Substitutions in a nanobody modelled against a bacterial cytidine deaminase

The starting design was a 123-residue nanobody (VHH) that sat against a largely helical, nonpolar surface of a bacterial cytidine deaminase. All structures and outcomes described here were computed, and no affinity was measured. Residues are numbered sequentially along each chain, not by an antibody scheme.

Target sequence: MGSIYLSWDEYFMGIALFTSLRSKDPSSKVGAVIVNHKNRIVGTGYNGFIAGVDESAFNWEREGDWLNTKYPYVVHAEANAVLNSTTINMENCRIYSTLFPCNECAKKIAQKEIKEIIYLSEKHRQQDFHQAAVKIFEVSGIKIRKLVMPPLSEIIKKFSDFLAV

Starting nanobody: QVQLVESGGGLVQAGGSLRLSCAASGSVFGIFMMGWYRQAPGKERELVAAIVHLLGTYYADSVKGRFTISRDNAKNTVYLQMNSLKPEDTAVYYCNFLILRGGAPGPALEAYWGKGTPVTVSS

Computed backbone of the complex, before any changes:
């Protein structure tokens, strides 16, 4: 029983979850994985500040003056997954994201001709940028699918069975 | 190596409360799960509550509504607030972290366990 293999959705969302653990954001860790039609990963990303700089120039605050928060400086997981990709061509790929994409990431996803978004959770359903992302996906013919994970007790048991040695 | 240190156990009257704490030594990144297990004498270890990264919290049916798990990310600490304690809650409580560790040959998910903190609930 503990050797039951993961579905592709469980596998790729699991990789997105682990990818998000690379994020240094103390309040919001997001991960994304882009997969082609042959179930091969073509890109991963997590939210973080730009690469190649002294990150102490920025901070992770969410409150206060906008220029003194993380928001103007952070690159989103989905954007990083596109930018870090090992391939230029993402036509007919799908993207797994731990958090529903914002409108800026939706534009990039649509421009790369990714055809399906699979997401784990959403936090900002009432916000304009969420509604804009939905519109971008709909007019682009991009499928939107919320992934329903197995009961948490089953997930914990699988990890405990495989890793508690 | 990561070491987990539990505290907050002890003797309490039925109906009382205790707050367990478990802190990981040093700076720890990549915590996938923080959880509490318990083992009463002659019983198998059971999962009591857990926080799983981006997937939510779990509570065993026997503790729902009475126990609350929480975390302090800055301190890599998990807490178990235990209210309305019953004699049946008497056990050694163990904290458990599943941590994604980087390094050669690559990242690995590792389990870490505390030494346990006894809780006794007298009637």
């Amino acid at each position: 029983m503990g050797s039951i293999y993961l579905s592709w959705d469980e596998y790729f969302m699991g990789i997105a979850l682990f990818t998000s653990l690379r994020s240094k954001d103390p309040s919001s860790k997001v991960g994304a994985v882009i997969v082609n039609h042959k179930n091969r990963i073509v890109g991963t990303g997590y939210n973080g500040f730009i690469a190649g700089v002294d990150e102490s120039a920025f901070n992770w605050e969410r409150e206060g003056d906008w220029l003194n928060t993380k928001y103007p400086y952070v690159v989103h997981a989905e954007a990083n997954a596109v930018l870090n990709s090992t391939t230029i061509n993402m036509e007919n790929c799908r993207i797994y994201s731990t958090l529903f994409p914002c409108n800026e990431c939706a534009k990039k996803i649509a421009q790369k001709e990714i055809k399906e978004i699979i997401y784990l959770s959403e936090k900002h359903r009432q916000q304009d940028f969420h509604q804009a992302a939905v519109k971008i996906f709909e007019v682009s013919g991009i499928k939107i699918r919320k992934l329903v994970m197995p009961p948490l007790s089953e997930i914990i048991k699988k990890f405990s069975d495989f890793l508690a040695v | 190596q990561v070491q987990l240190v539990e505290s907050g156990g002890g003797l309490v009257q039925a109906g009382g409360s205790l707050r367990l704490s478990c802190a990981a030594s040093g700076s720890v990144f990549g915590i996938f799960m923080m959880g509490w297990y318990r083992q009463a004498p002659g019983k198998e270890r059971e999962l009591v509550a857990a926080i799983v990264h981006l997937l939510g919290t779990y509570y065993a049916d026997s503790v729902k509504g009475r126990f609350t798990i929480s975390r302090d990310n800055a301190k890599n600490t998990v807490y178990l607030q235990m209210n309305s304690l019953k004699p049946e809650d008497t056990a050694v409580y163990y904290c458990n972290f599943l941590i994604l560790r980087g390094g050669a040959p690559g990242p690995a998910l590792e389990a870490y366990w505390g030494k346990g903190t006894p809780v006794t609930v007298s009637s």

CDR2 lay across the target's Leu17, Leu21, Leu152 and Ile156, and its His53 formed a hydrogen bond to target Ser20. CDR1 and CDR3 converged on the target's Phe18 and Phe159. From the framework, Leu47 met target Ile156 and Tyr37 made a hydrogen bond to target Ser160. Each design was built from and compared with the best one so far, called the reference. All substitutions were in the nanobody.

The first design carried I31T, at a CDR1 residue that only grazed target Leu21. It ranked level with the reference and was not kept. Thr31 remained peripheral, suggesting that this position needed little nonpolar bulk. Elsewhere, nanobody Phe29 gained contact with target Lys24, while nanobody Leu109 lost target Phe18.

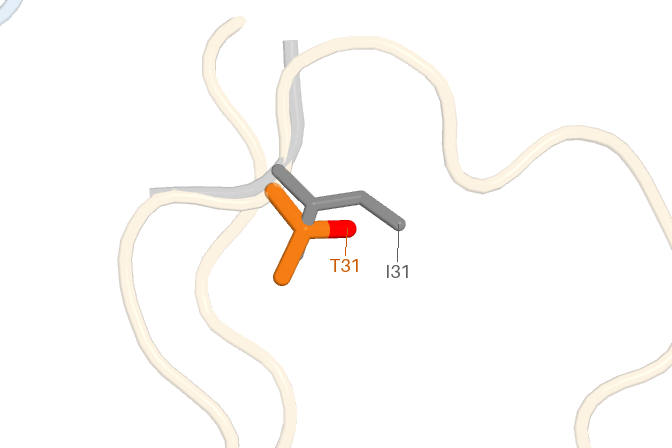
I31T, with no target residue near enough to draw; close-ups show the old side chain in gray, the new in orange and any target residues in blue. In every panel, a dashed line is a polar contact in that particular model; the description keeps to bonds found in a majority of the models.

The next design combined F32I, A50N, L54I and L100M. On the target, Phe18 and Phe159 had supported nanobody Phe32, Ile156 had brushed Ala50, Leu17 and Thr98 had met Leu54, and Phe18 and Leu21 had met Leu100. The combination was predicted to impair binding severely, and no reliable complex emerged. Losing an aromatic ring while reshaping two packed leucines may have spoiled the fit, but the effects could not be separated.

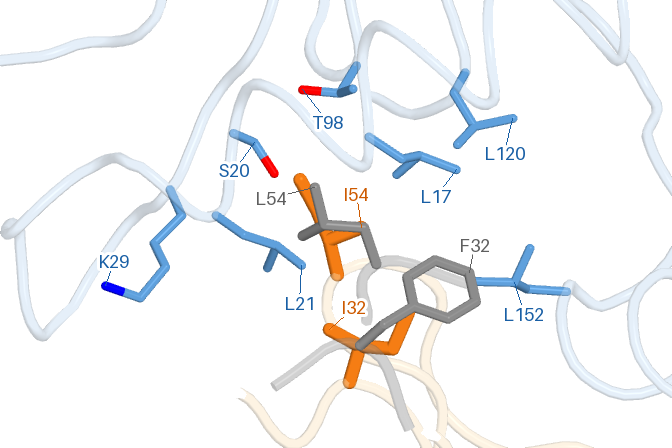
L54I and F32I, shown with target residues including Leu17, Leu21 and Thr98.

F32L, V52I, Y58R and L100G were then introduced together. Besides the nanobody's Phe32 and Leu100, these replaced Val52 and Tyr58, which both rested on target Leu152 and Ile156, with Tyr58 also reaching target Ser153. The design ranked far lower, and its placement was uncertain. Glycine removed a side chain altogether and arginine brought charge to a nonpolar patch, so either could have contributed.

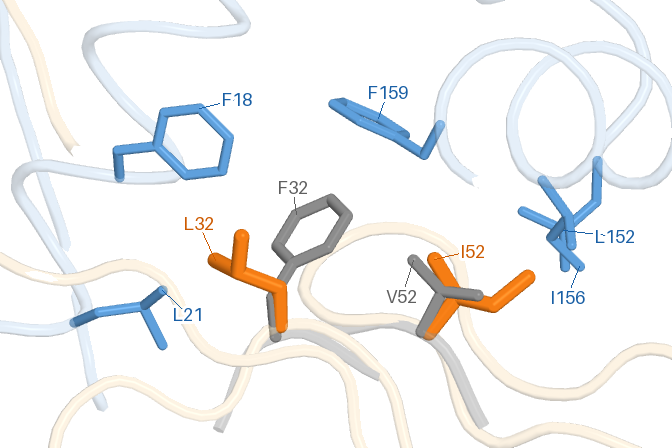
F32L and V52I laid onto the reference pose, with target Phe18, Leu21, Leu152, Ile156 and Phe159.

Another design contained I31L, L54N, L55W and G56I. Nanobody Leu54 and Leu55 had shared target Leu17, and Leu55 also lay against target Leu120 and Leu152. Ile31 and Gly56 had lightly touched target Leu21 and Leu152, respectively. The set was predicted to be strongly deleterious and gave no dependable pose. A polar amide beside two enlarged residues plausibly disrupted the tip of CDR2.

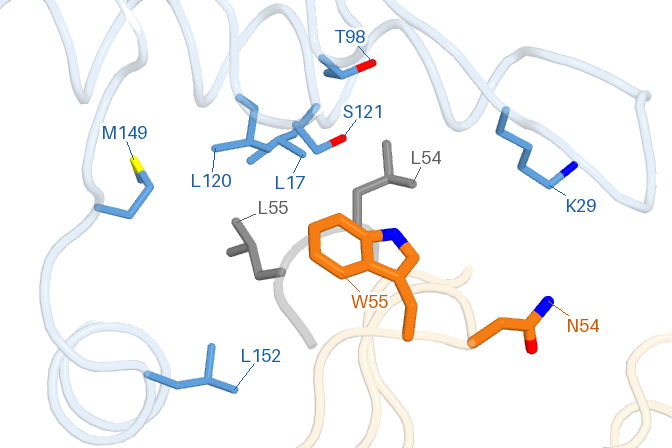
L55W and L54N laid onto the reference pose, with target residues including Leu17, Thr98, Leu120 and Leu152.

F32Y alone added a hydroxyl to the CDR1 ring that lay against target Phe18 and Phe159. This design ranked lower. Tyr32 kept both partners and also reached target Leu21, so lost contacts did not explain the result. The hydroxyl may have been costly to bury among nonpolar side chains.

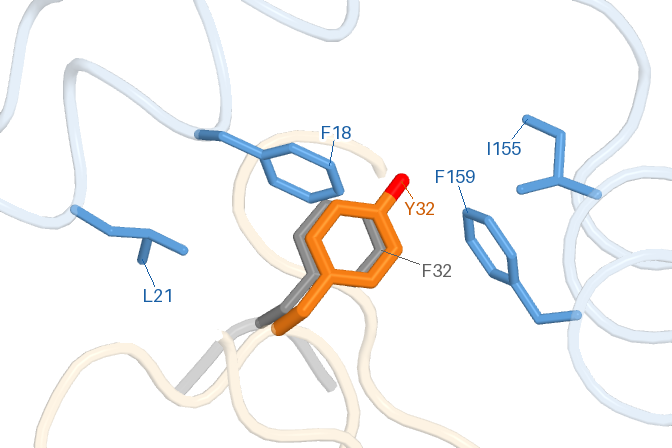
F32Y with target Phe18, Leu21, Ile155 and Phe159.

V52I was next paired with L98D and L100Y in CDR3. Val52 had contacted target Leu152 and Ile156, Leu98 had skimmed target Phe159, and Leu100 had covered target Phe18 and Leu21. Predicted binding was greatly impaired, leaving no trustworthy pose. A carboxylate near a phenyl ring and crowding at position 100 were possible causes, although neither was tested alone.

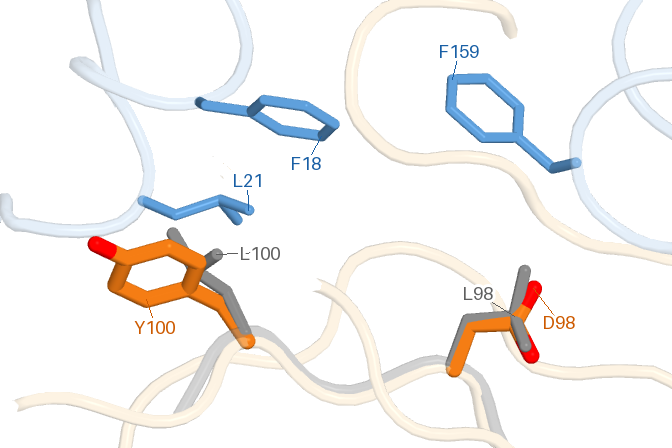
L100Y and L98D laid onto the reference pose, with target Phe18, Leu21 and Phe159.

P107F replaced a CDR3 proline that had no consistent contact with the target. It was predicted to improve binding, and the design became the reference. Phe107 settled against target Phe18. The gain probably came from extending the aromatic cluster without giving up an existing contact residue, though removing proline could also have freed the loop.

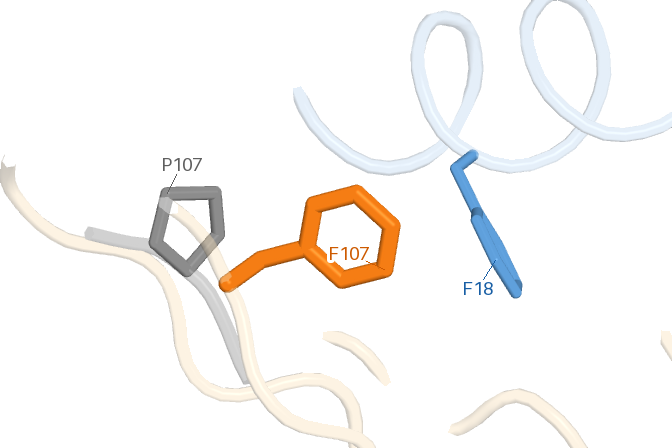
P107F with target Phe18.

G30L, L55W, T57G and L100T followed. Nanobody Gly30 and Thr57 had been marginal neighbours of target Leu21 and Leu152, respectively. Leu55 had been seated among target Leu17, Leu120 and Leu152, and Leu100 against target Phe18 and Leu21. The design ranked much lower and could not be placed reliably. Tryptophan may have been too large for the Leu55 site, but the accompanying substitutions left this unresolved.

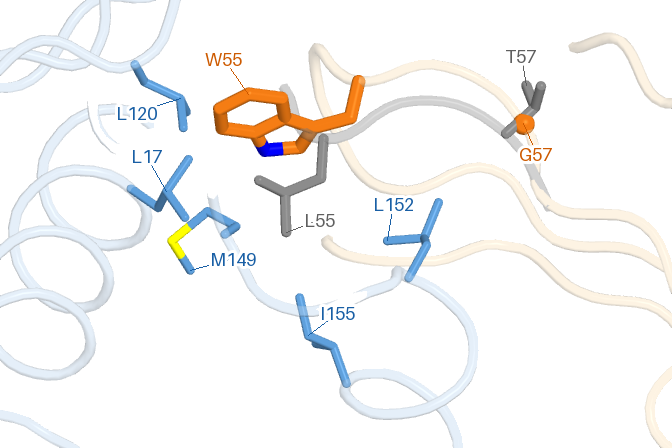
L55W and T57G laid onto the reference pose, with target Leu17, Leu120, Met149, Leu152 and Ile155.

A further design joined G30S, M33I and A104P. Gly30 had grazed target Leu21, Met33 had leaned on target Ile156, and Ala104 had lacked a steady partner. Together the substitutions were predicted to be beneficial, and all three entered the reference. Ser30 formed a hydrogen bond to the backbone of target Leu21, Ile33 retained target Ile156, and Pro104 made no lasting contact in this model. The new bond, a less flexible side chain at 33 or a stiffer CDR3 might each have helped.

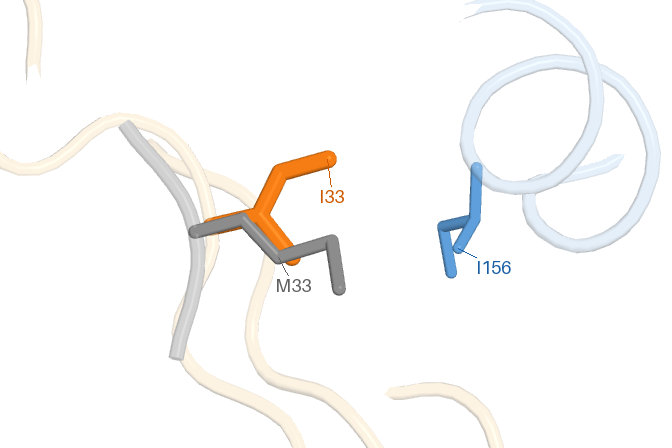
M33I with target Ile156.

I31V shortened the CDR1 side chain at the edge of target Leu21. The substitution was predicted to be neutral and was not adopted. Val31 made the same faint contact, which, as with threonine, suggested that little depended on this side chain.

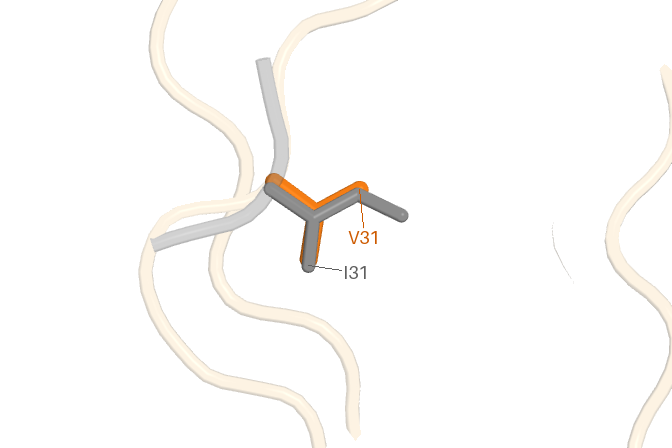
I31V, with no target residue close enough to be drawn.

S30I replaced the serine bonded to the backbone of target Leu21. The design ranked below the reference. Ile30 rested against that leucine but had no hydroxyl to offer its backbone. Nonpolar contact apparently did not compensate for the lost bond, or the branched side chain suited the loop less well.

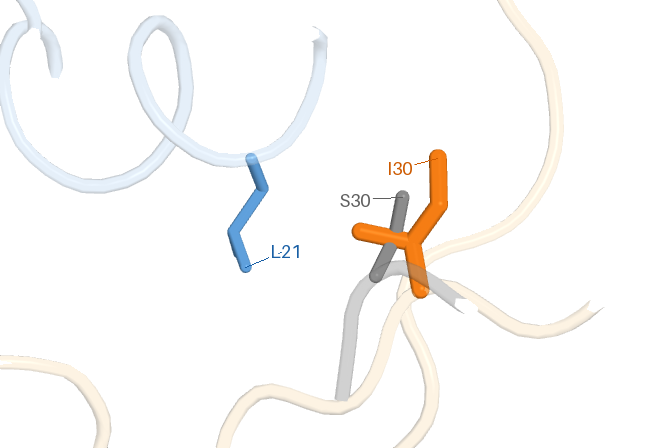
S30I with target Leu21.

S30H, I31Y, L55Y and L109I were made together. Nanobody Ser30 and Ile31 had adjoined target Leu21. Leu55 now lay among target Leu17, Leu120, Met149 and Leu152, and Leu109 against target Phe18, Phe159 and Leu163. A large impairment of binding was predicted, with no convincing arrangement of the two chains. Three larger rings may have crowded the interface, though no single cause could be assigned.

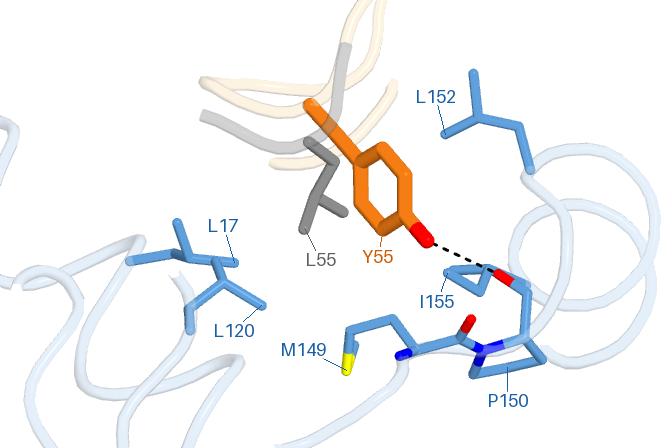
L55Y with target residues including Leu17, Leu120, Met149 and Leu152.

L55K alone altered the CDR2 leucine enclosed by target Leu17, Leu120, Met149 and Leu152. It was predicted to be highly deleterious, and the pose became unreliable. These neighbours offered nothing to balance a buried charge. Together with the tryptophan and tyrosine designs, this suggested a site suited to a medium-sized aliphatic residue, although only lysine was tested in isolation.

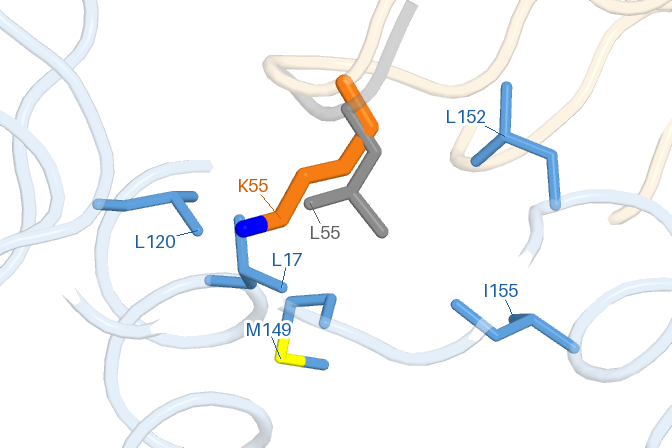
L55K laid onto the reference pose, with target Leu17, Leu120, Met149, Leu152 and Ile155.

The following design carried S30M, L54F and Y58A. Ser30 had bonded to the backbone of target Leu21, Leu54 had met target Leu17 and Thr98, and Tyr58 had spanned target Leu152, Ser153 and Ile156. It ranked far below the reference, without a well-defined complex. The lost hydroxyl at 30, added bulk at 54 and missing ring at 58 could all have played a part.

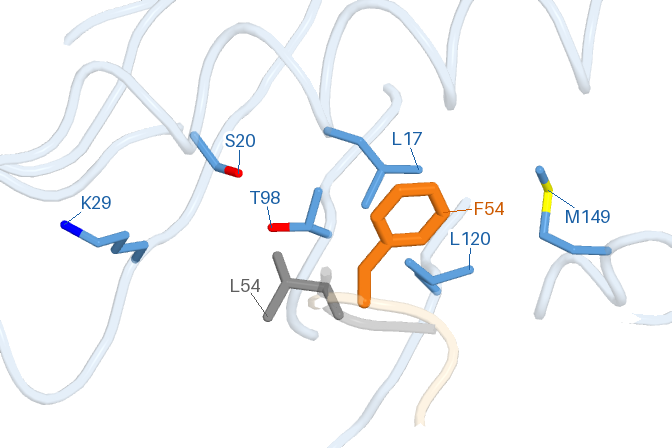
L54F laid onto the reference pose, with target residues including Leu17, Thr98 and Leu120.

F29N, I31T, Y58F and L100V were then combined. Nanobody Phe29 had no stable contact and Ile31 only brushed target Leu21. Tyr58 lay over target Leu152, Ser153 and Ile156, and Leu100 over target Phe18 and Leu21. This design ranked higher and became the reference. Asn29 lightly touched target Leu21 and Lys29, while Thr31, Phe58 and Val100 kept their predecessors' partners. Nanobody Ile33 and Leu98 gained packing against target Phe159, Leu109 exchanged target Leu163 for Phe162, and Ser30 lost its hydrogen bond. Slightly smaller side chains may have let the nonpolar surfaces settle together, but no single substitution could be credited.

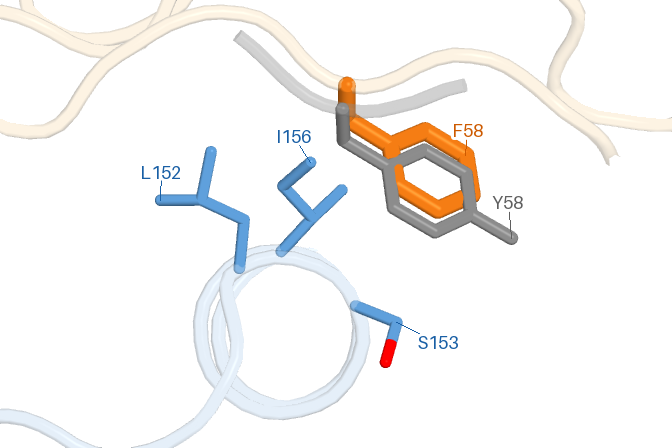
Y58F with target Leu152, Ser153 and Ile156.

V28T, G106S and A108V changed CDR1 and CDR3 positions that had no persistent target contact. The ranking was essentially unchanged, and the reference was retained. None of the new residues engaged the target either, which probably explained their small effect.

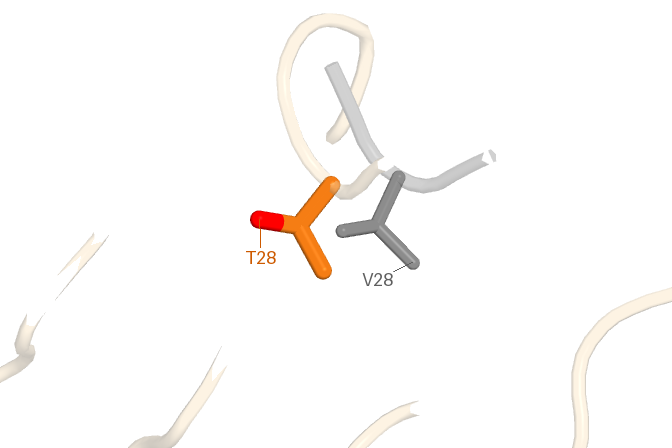
V28T, with no target residue within drawing distance.

The best design overall carried F29N, G30S, I31T, M33I, Y58F, L100V, A104P and P107F. It ranked far higher than the start, and its interface was predicted with confidence. In its model, nanobody Pro104 also reached target Thr44, Ala111 met target Leu163, and framework Trp113 met target Leu163 and Val165.

Best design: QVQLVESGGGLVQAGGSLRLSCAASGSVNSTFIMGWYRQAPGKERELVAAIVHLLGTFYADSVKGRFTISRDNAKNTVYLQMNSLKPEDTAVYYCNFLIVRGGPPGFALEAYWGKGTPVTVSS

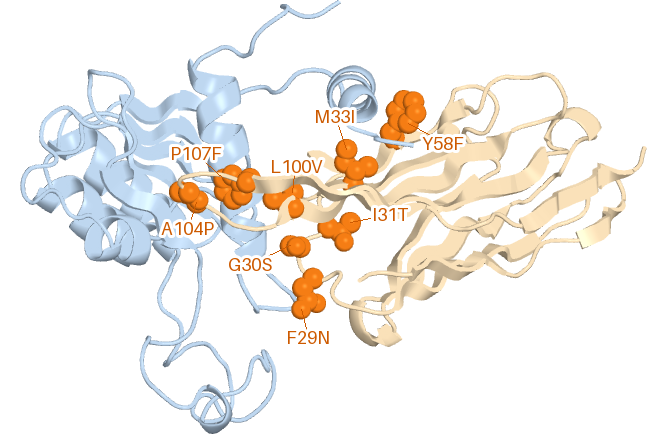
The whole final complex, with the target in pale blue, the nanobody in pale orange and side chains that differ from the start as orange spheres.

For this target, the predictions favored a closely fitted, mostly nonpolar interface. Around the target's Phe18, Leu21 and Phe159, they favored phenylalanine at nanobody positions 32 and 107, supported by aliphatic residues at 33, 98, 100 and 109. Along the target's Leu17, Leu120, Leu152 and Ile156, the best design kept Val52, Leu54, Leu55 and a ring at 58, while nanobody His53 retained its bond to target Ser20. Serine was preferred to isoleucine at nanobody position 30, although its hydrogen bond did not persist. Positions 28, 31, 106 and 108 tolerated modest changes. The clearest things to avoid were lysine at 55 and an added hydroxyl at 32. Large rings at 54, 55 or 100, charges at 58 or 98, and loss of the ring at 32 or 58 also appeared unfavorable, but only in combinations that left their individual effects uncertain.